Engineer: The target is an ArsR family transcriptional regulator from Bacillota.

Target sequence: MGNEHNALACGNFIEDSIDFDFYKALFDPVRSKILVYIASSGKKSVNEIAENFTQDRSVISRHLDLMSRYGIISKTKINRYVFYEVNSTFILDKFEETTENLKRLLEITKSK

Starting binder: MKKIEAVSEILKIVLEMDGDNEDKALQLQLLVLIALAVDPDGGEEIKEELKKMKKNSSGADKEKVDEALDVVEDFIERRKKKQ

Backbone model:
Amino acid sequence: MGNEHNALACGNFIEDSIDFDFYKALFDPVRSKILVYIASSGKKSVNEIAENFTQDRSVISRHLDLMSRYGIISKTKINRYVFYEVNSTFILDKFEETTENLKRLLEITKSK
Amino acid sequence: MKKIEAVSEILKIVLEMDGDNEDKALQLQLLVLIALAVDPDGGEEIKEELKKMKKNSSGADKEKVDEALDVVEDFIERRKKKQ
Repeated sequence: MGNEHNALACGNFIEDSIDFDFYKALFDPVRSKILVYIASSGKKSVNEIAENFTQDRSVISRHLDLMSRYGIISKTKINRYVFYEVNSTFILDKFEETTENLKRLLEITKSK
Repeated sequence: MKKIEAVSEILKIVLEMDGDNEDKALQLQLLVLIALAVDPDGGEEIKEELKKMKKNSSGADKEKVDEALDVVEDFIERRKKKQ
């Protein structure tokens, strides 16, 4: 009971401490390529992105929508056009949270 | 925690992960671009961290780190020209 209780509590802490869904959204191979393109080129519309990728425009749009929901990219509407740019500050804040939580987790496991 | 320390830890994790070599190289480049977007003056610090990672790496991993170094070096050169 003690070891199972400690393992269960440690497992719940890990799930609360690391946003795995965020990292799955960030590190998908297609999404990573889109992000590198936008990060190196500046903000882009769906059409500009789709012109540089083999995926259909609808597939690109679904990737952009998913990344927007996780805060990875930001939408800016200028007139009737939508532009996307990488939300680098938010992503770095996530990295800081993750590394701080991992340090705390390592301290907990050392003390056991 | 400093933002550069957080980026460095995530870079190390990506390099150590099992995965396709093209994906790993792409992810390192992405992380560098994210860090430079937040701190455009941080290019030399990022370059030093990548050199440490390269020193401790072997084989194909050195090449992936070199690709990320190229991104940083290109960024630094472009900023010098604009200044």

Analyst: All structures and binding effects here are computed and would need experiments to confirm them.

Engineer: The binder's Leu26 rests against target Ser32, Lys33 and Val36, and its Ile34 against target Ser88 and Ile91. Is predicted binding worse or better with L26N+I34Q?

Analyst: Far worse, with no reliable placement on the target. Polar amides probably replace these hydrophobic contacts poorly, though neither change can be blamed alone.

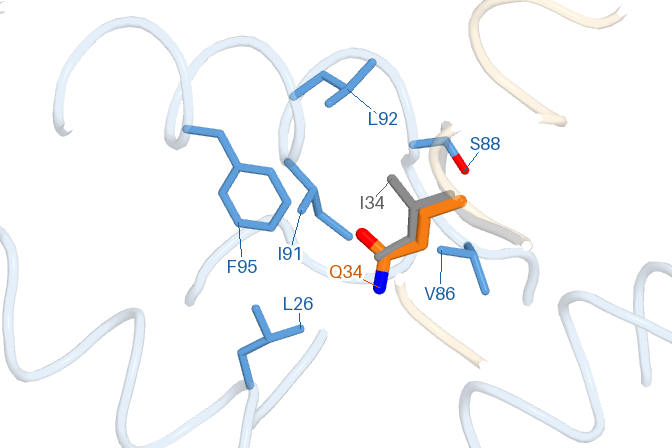
I34Q is overlaid on the earlier pose near target Ser88 and Ile91, with the old side chain gray, the new one orange and target residues blue. In every panel, a dashed line is a polar contact in that particular model; the text follows the consensus of the predictions, so the two can differ.

Engineer: Binder Val7 touches target Leu92, and binder Leu30 meets target Ser32, Leu35 and Val36. Can V7T+L30F be expected to out-bind the baseline?

Analyst: No, it is predicted to fall far short, and no convincing complex emerges. The ring's bulk or threonine's polarity could be responsible.

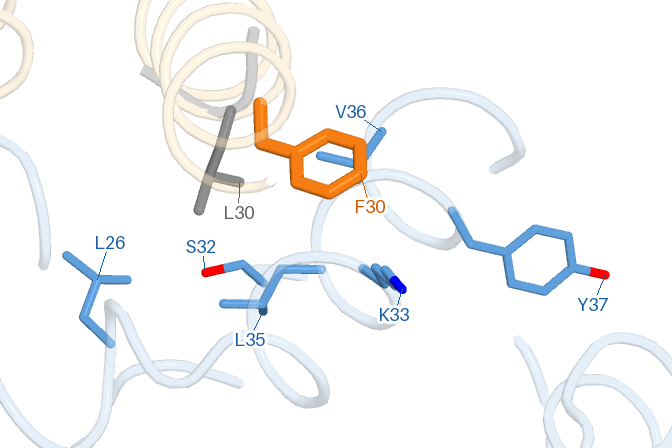
L30F is overlaid on the earlier pose near target Ser32, Leu35 and Val36.

Engineer: Binder Leu11 has no consistent target contact, while binder Val38 lies against target Ser88 and Leu92. Characterise the effect of L11M+V38S.

Analyst: Favourable: predicted binding improves greatly, and this mutant becomes the baseline. Ser38 keeps the Leu92 contact and makes a backbone hydrogen bond with target Ser88, while binder Val7 gains target Phe95. Met11 still lacks a regular target partner, so any contribution is probably indirect. The credit cannot be divided.

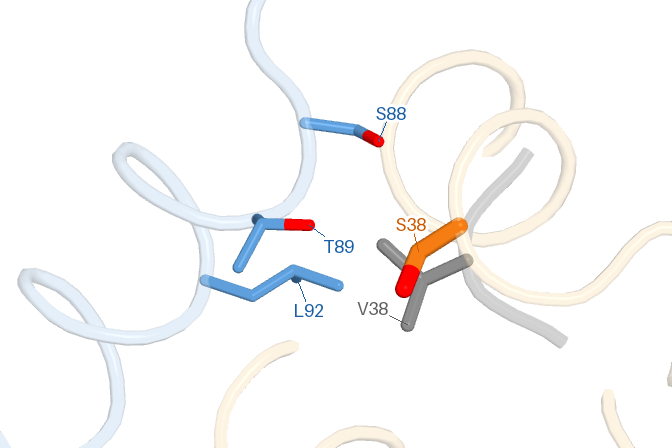
V38S is shown with target Ser88, Thr89 and Leu92.

Engineer: Binder Glu9 contacts target Thr99, and binder Ala37 only grazes target Ser88. Is E9D+A37G predicted to bind more tightly than the baseline?

Analyst: Yes, it is, and both changes carry forward. The shorter residues keep the same contacts, while binder Ile34 gains a backbone hydrogen bond with target Ser88. Removing the methyl at 37 may let helix 2 settle closer, but that change is not isolated.

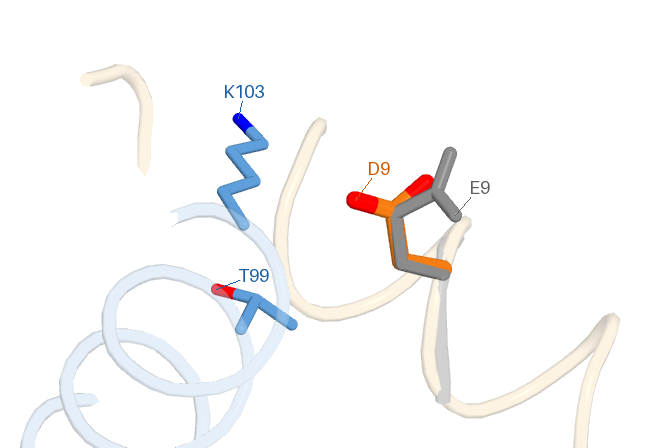
E9D is shown with target Thr99 and Lys103.

Engineer: Binder Glu5 forms a salt bridge with target Lys103, and binder Leu33 covers target Val36 and Ala39. Might E5I+L33P be expected to bind more poorly?

Analyst: Yes, much poorer binding is expected, with no dependable bound arrangement. Proline lacks the backbone hydrogen a helix needs and probably distorts helix 2. Isoleucine also cannot form the salt bridge.

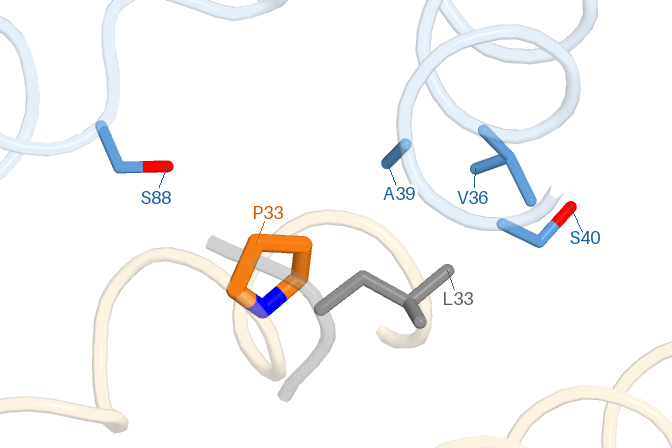
L33P is shown with target Val36, Ala39 and Ser40.

Engineer: Binder Leu31 sits against target Phe27 and Phe95, and binder Leu33 against target Val36 and Ala39. Rate L31F+L33M as positive, negative or null for predicted affinity.

Analyst: Negative, most likely. Both keep their partners, and Phe31 also reaches target Leu26, which binder Leu30 loses. The ring may displace its neighbour, although the flexible methionine could contribute.

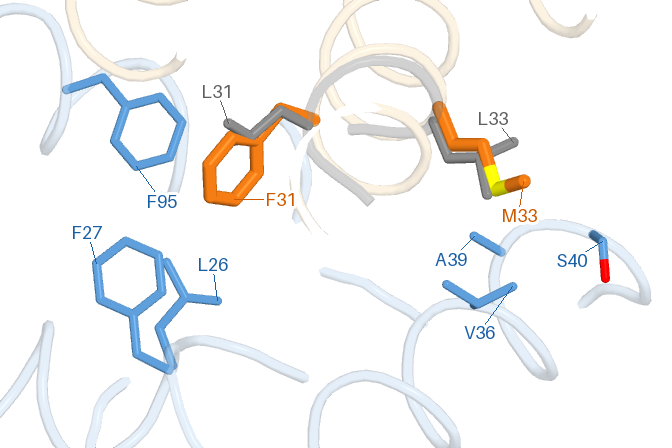
L31F+L33M is shown with target Leu26, Phe27, Val36, Ala39 and Phe95.

Engineer: The binder's own Leu26 touches target Ser32, Lys33 and Val36. Is modelled binding worse or better with L26D?

Analyst: Worse. Asp26 forms a salt bridge with target Lys33, and binder Asp23 and Gln27 gain contacts nearby, but leucine's packing disappears. The ion pair probably cannot repay that loss and the cost of stripping water from a charge.

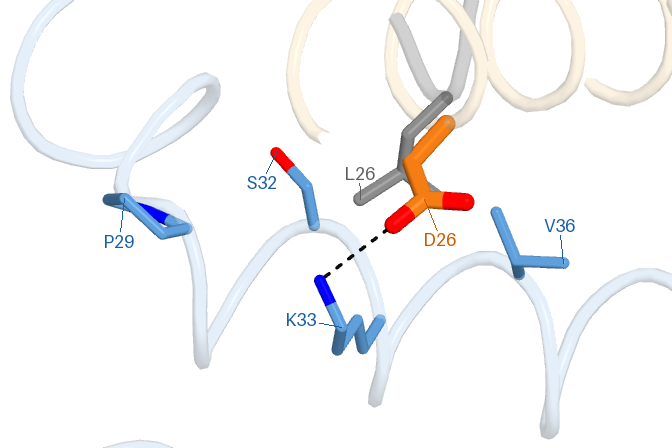
L26D is shown with target Ser32, Lys33 and Val36.

Engineer: Binder Val7 now touches target Phe95, and binder Leu30 nestles among target Leu26, Ser32, Leu35 and Val36. Can V7F+L30F out-bind the baseline in the predictions?

Analyst: No, it falls far short. Phe7 makes no lasting contact, and Phe30 leaves target Ser32 while reaching Ala39, Val86 and Ile91. Binder Leu31 loses target Phe27, and binder Ser38 loses target Leu92, suggesting that added bulk shifts helix 2.

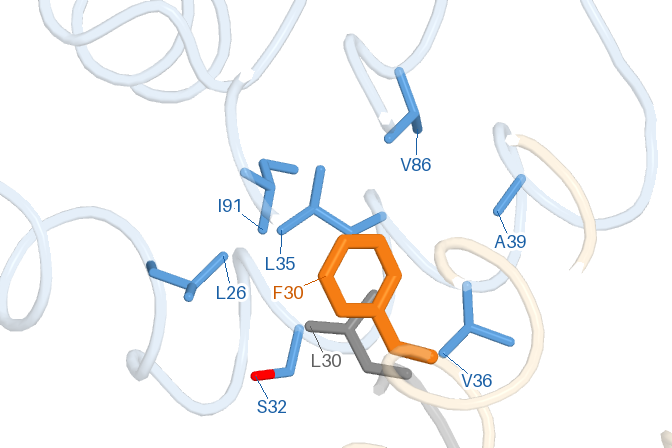
L30F is shown with target Leu35, Ala39, Val86 and Ile91.

Engineer: Binder Glu5 pairs with target Lys103, while binder Ile34 contacts target Ser88, Ile91 and Leu92. Characterise the effect of E5M+I34L.

Analyst: Unfavourable: predicted binding suffers. Met5 loses the salt bridge. Leu34 gains target Phe95 but gives up Leu92 and the backbone hydrogen bond with Ser88. Either the missing charge or the altered branching could matter.

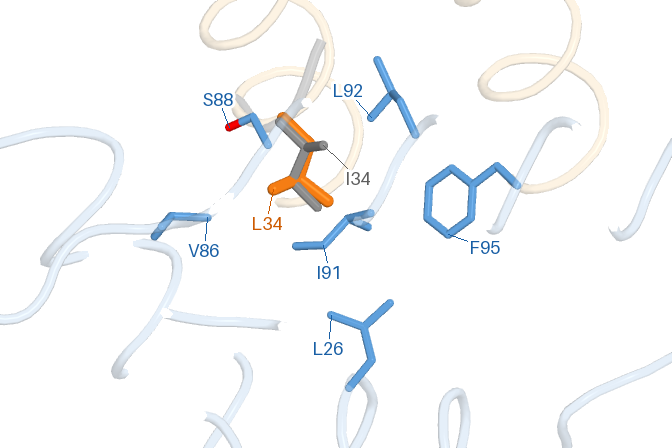
I34L is shown with target Ser88, Ile91, Leu92 and Phe95.

Engineer: Binder Ala6 lies against target Phe95 and Glu96, and binder Ile34 has the contacts just described. Is A6Y+I34G predicted to bind more tightly than the baseline?

Analyst: No, computed binding is far weaker, and the binder's position is uncertain. Tyrosine may not fit alanine's space, while glycine removes a hydrophobic side chain and may loosen the helix.

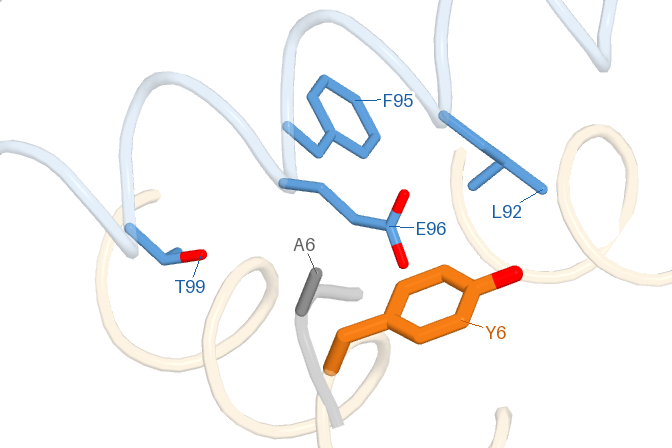
A6Y is overlaid on the earlier pose near target Phe95 and Glu96.

Engineer: Binder Ile10 touches target Phe95. Might I10M be expected to bind more poorly?

Analyst: No, predicted binding is similar, and the baseline keeps isoleucine. Met10 additionally reaches target Tyr23 and Thr99, and other contacts appear elsewhere, but binder Val14 loses target Phe27. The gains and losses may cancel.

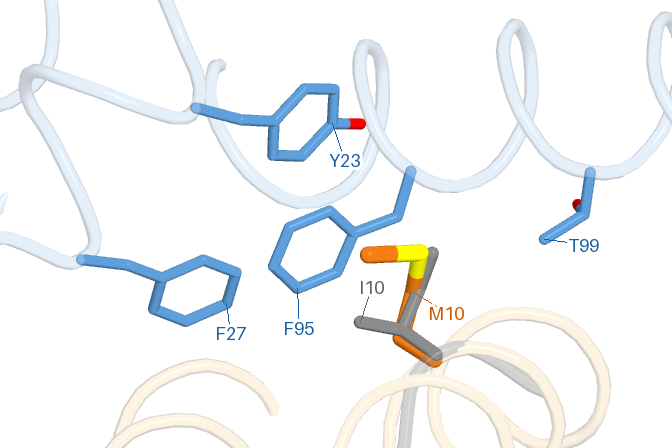
I10M is shown with target Tyr23, Phe27, Phe95 and Thr99.

Engineer: Binder Ala6 meets target Phe95 and Glu96, and binder Ser38 meets target Leu92. Is A6L+S38N positive, negative or null for predicted affinity?

Analyst: Negative, most likely. Those contacts persist, and Asn38 adds a hydrogen bond to target Thr89. However, binder Asp9, Val14 and Leu30 lose target Thr99, Phe27 and Leu26, respectively. The larger residues may nudge the helices out of place.

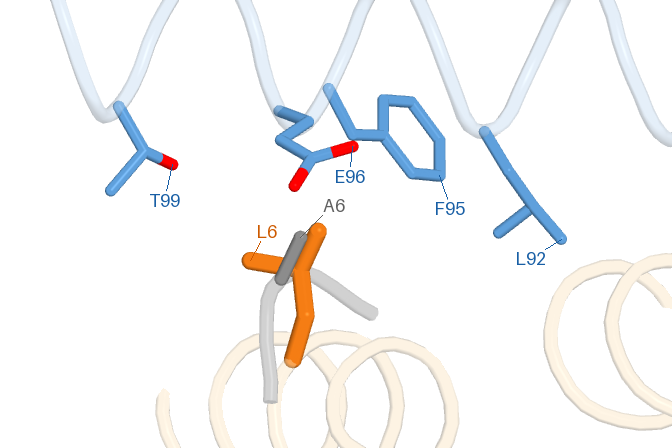
A6L is shown with target Phe95, Glu96 and Thr99.

Engineer: Binder Gly37 just brushes target Ser88. Is predicted binding worse or better with G37Y?

Analyst: Far worse, with no trustworthy model of the complex. There is probably too little room for a ring, so even a position with little contact can restrict side-chain size.

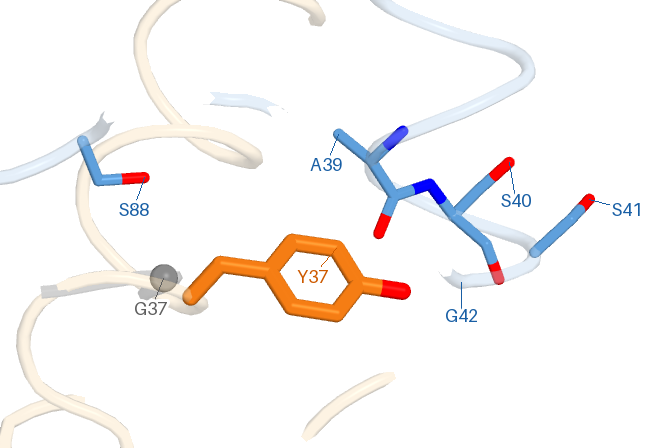
G37Y is overlaid on the earlier pose near target Ala39, Ser40 and Ser88.

Engineer: Binder Leu30 sits among target Leu26, Ser32, Leu35 and Val36. Can L30F alone be expected to out-bind the baseline?

Analyst: No, it is predicted to fall far short, even with position 7 untouched. The ring trades target Ser32 and Val36 for Ala39, Val86 and Ile91. Binder Leu26 loses target Ser32, binder Leu31 loses target Phe27, and binder Ile34 loses its backbone hydrogen bond. Accommodating phenylalanine seems to disturb packing along the helix.

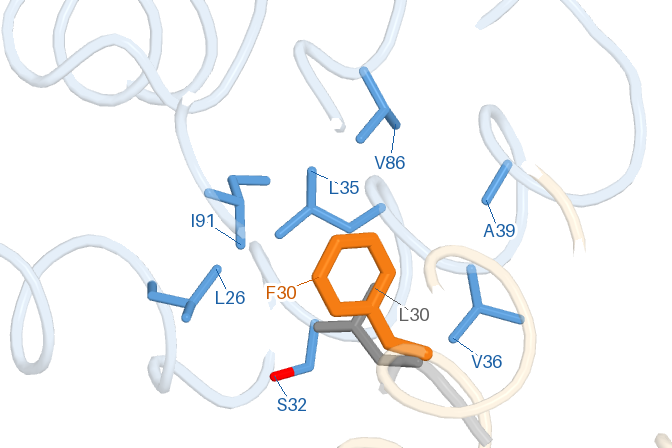
L30F is shown with target Leu26, Ser32, Val36 and Ile91.

Engineer: Binder Leu26 still rests on target Ser32, Lys33 and Val36. Characterise the effect of L26T.

Analyst: Favourable: predicted binding improves, making this mutant the baseline. Thr26 keeps target Ser32 and Lys33 but loses Val36. Binder Asp23 gains target Pro29, binder Ile10 reaches target Phe27, and binder Gln27 hydrogen-bonds to that phenylalanine's backbone. A smaller residue may let its neighbours approach. Aspartate brings the same Asp23 and Gln27 contacts, so threonine's advantage may lie in retaining some packing without adding a charge.

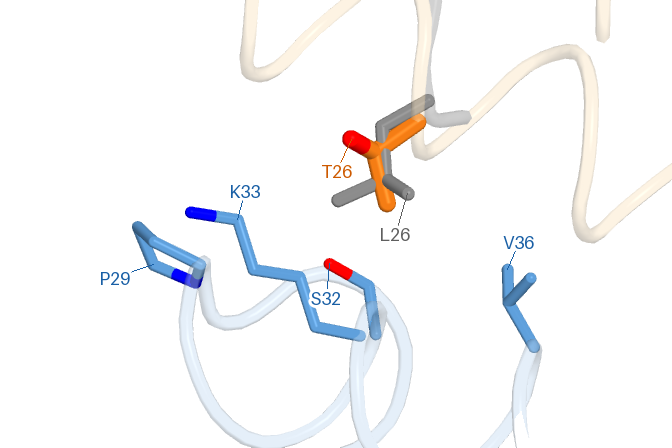
L26T is shown with target Pro29, Ser32, Lys33 and Val36.

Engineer: Binder Ala6 touches target Phe95 and Glu96, while binder Gln27 leans on target Phe27 and bonds to its backbone. Is A6S+Q27N predicted to bind more tightly than the baseline?

Analyst: No, computed binding is far weaker. Ser6 keeps its partners, and Asn27 still touches target Phe27 but hydrogen-bonds to target Ser32 instead. Binder Lys3, Asp9 and Ile10 lose their contacts with target Glu96, Thr99 and Phe27, respectively. Asparagine may be too short for the original bond, and serine may suit the aromatic surface poorly.

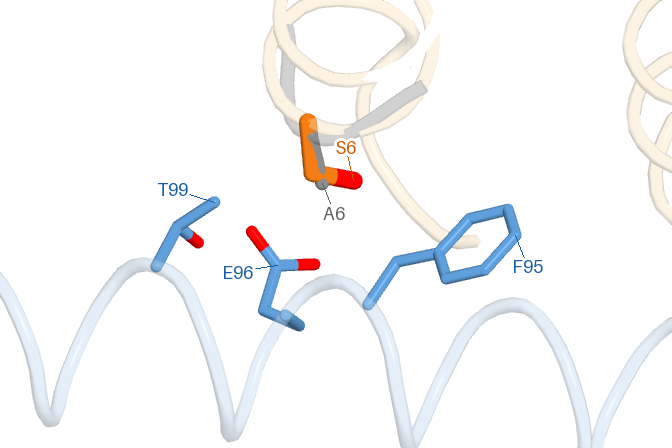
A6S is shown with target Phe95, Glu96 and Thr99.

Engineer: Binder Ser38 contacts target Leu92. Might S38A be expected to bind more poorly?

Analyst: No, similar binding is expected, and serine stays. Ala38 touches target Ser88 and Leu92, suggesting that the hydroxyl at 38 is dispensable.

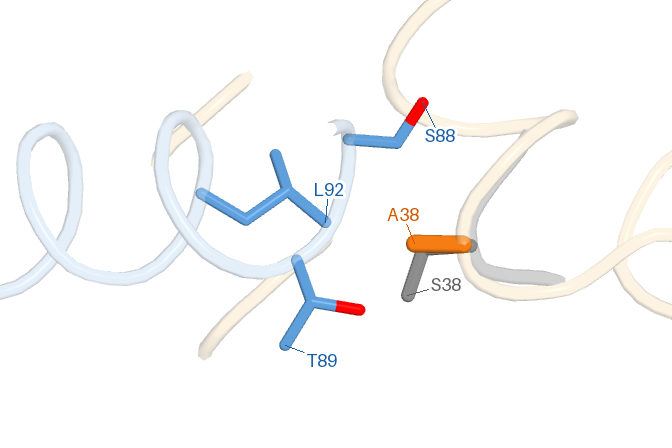
S38A is shown with target Ser88, Thr89 and Leu92.

Engineer: Which design is best overall?

Analyst: The one carrying E9D+L11M+L26T+A37G+V38S. It is predicted to bind far better than the start, with a confidently modelled interface.

Its sequence is: MKKIEAVSDIMKIVLEMDGDNEDKATQLQLLVLIALGSDPDGGEEIKEELKKMKKNSSGADKEKVDEALDVVEDFIERRKKKQ

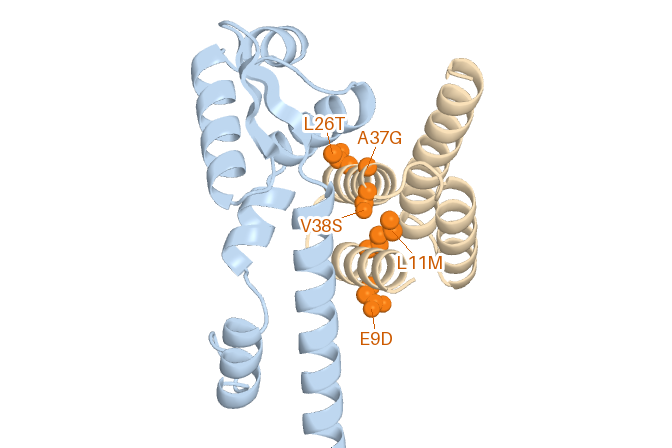
The final complex shows the target in pale blue and the binder in pale orange, with side chains that differ from the start as orange spheres.

Engineer: What does this target want from a binder?

Analyst: The predictions favour an aliphatic core on binder helix 2: Leu30 against target Leu26, Leu35 and Val36; Leu31 against target Phe27 and Phe95; Leu33 against target Val36 and Ala39; and Ile34 by target Ser88, Ile91 and Leu92. Around that core, they favour compact, neutral Thr26, Gln27 reaching the target backbone, and small residues at 37 and 38.

On binder helix 1, they favour small Ala6 and either isoleucine or methionine at 10 against target Phe95. Binder Lys3 supplies salt bridges to target Asp93 and Glu96.

They disfavour phenylalanine at binder position 30, tyrosine at 37 and aspartate at 26. Paired changes also warn, less certainly, against bulk at 6 or 31, shortening Gln27, proline at 33 and replacing Ile34. A new contact seems to offer little when it costs the neighbouring residues their fit.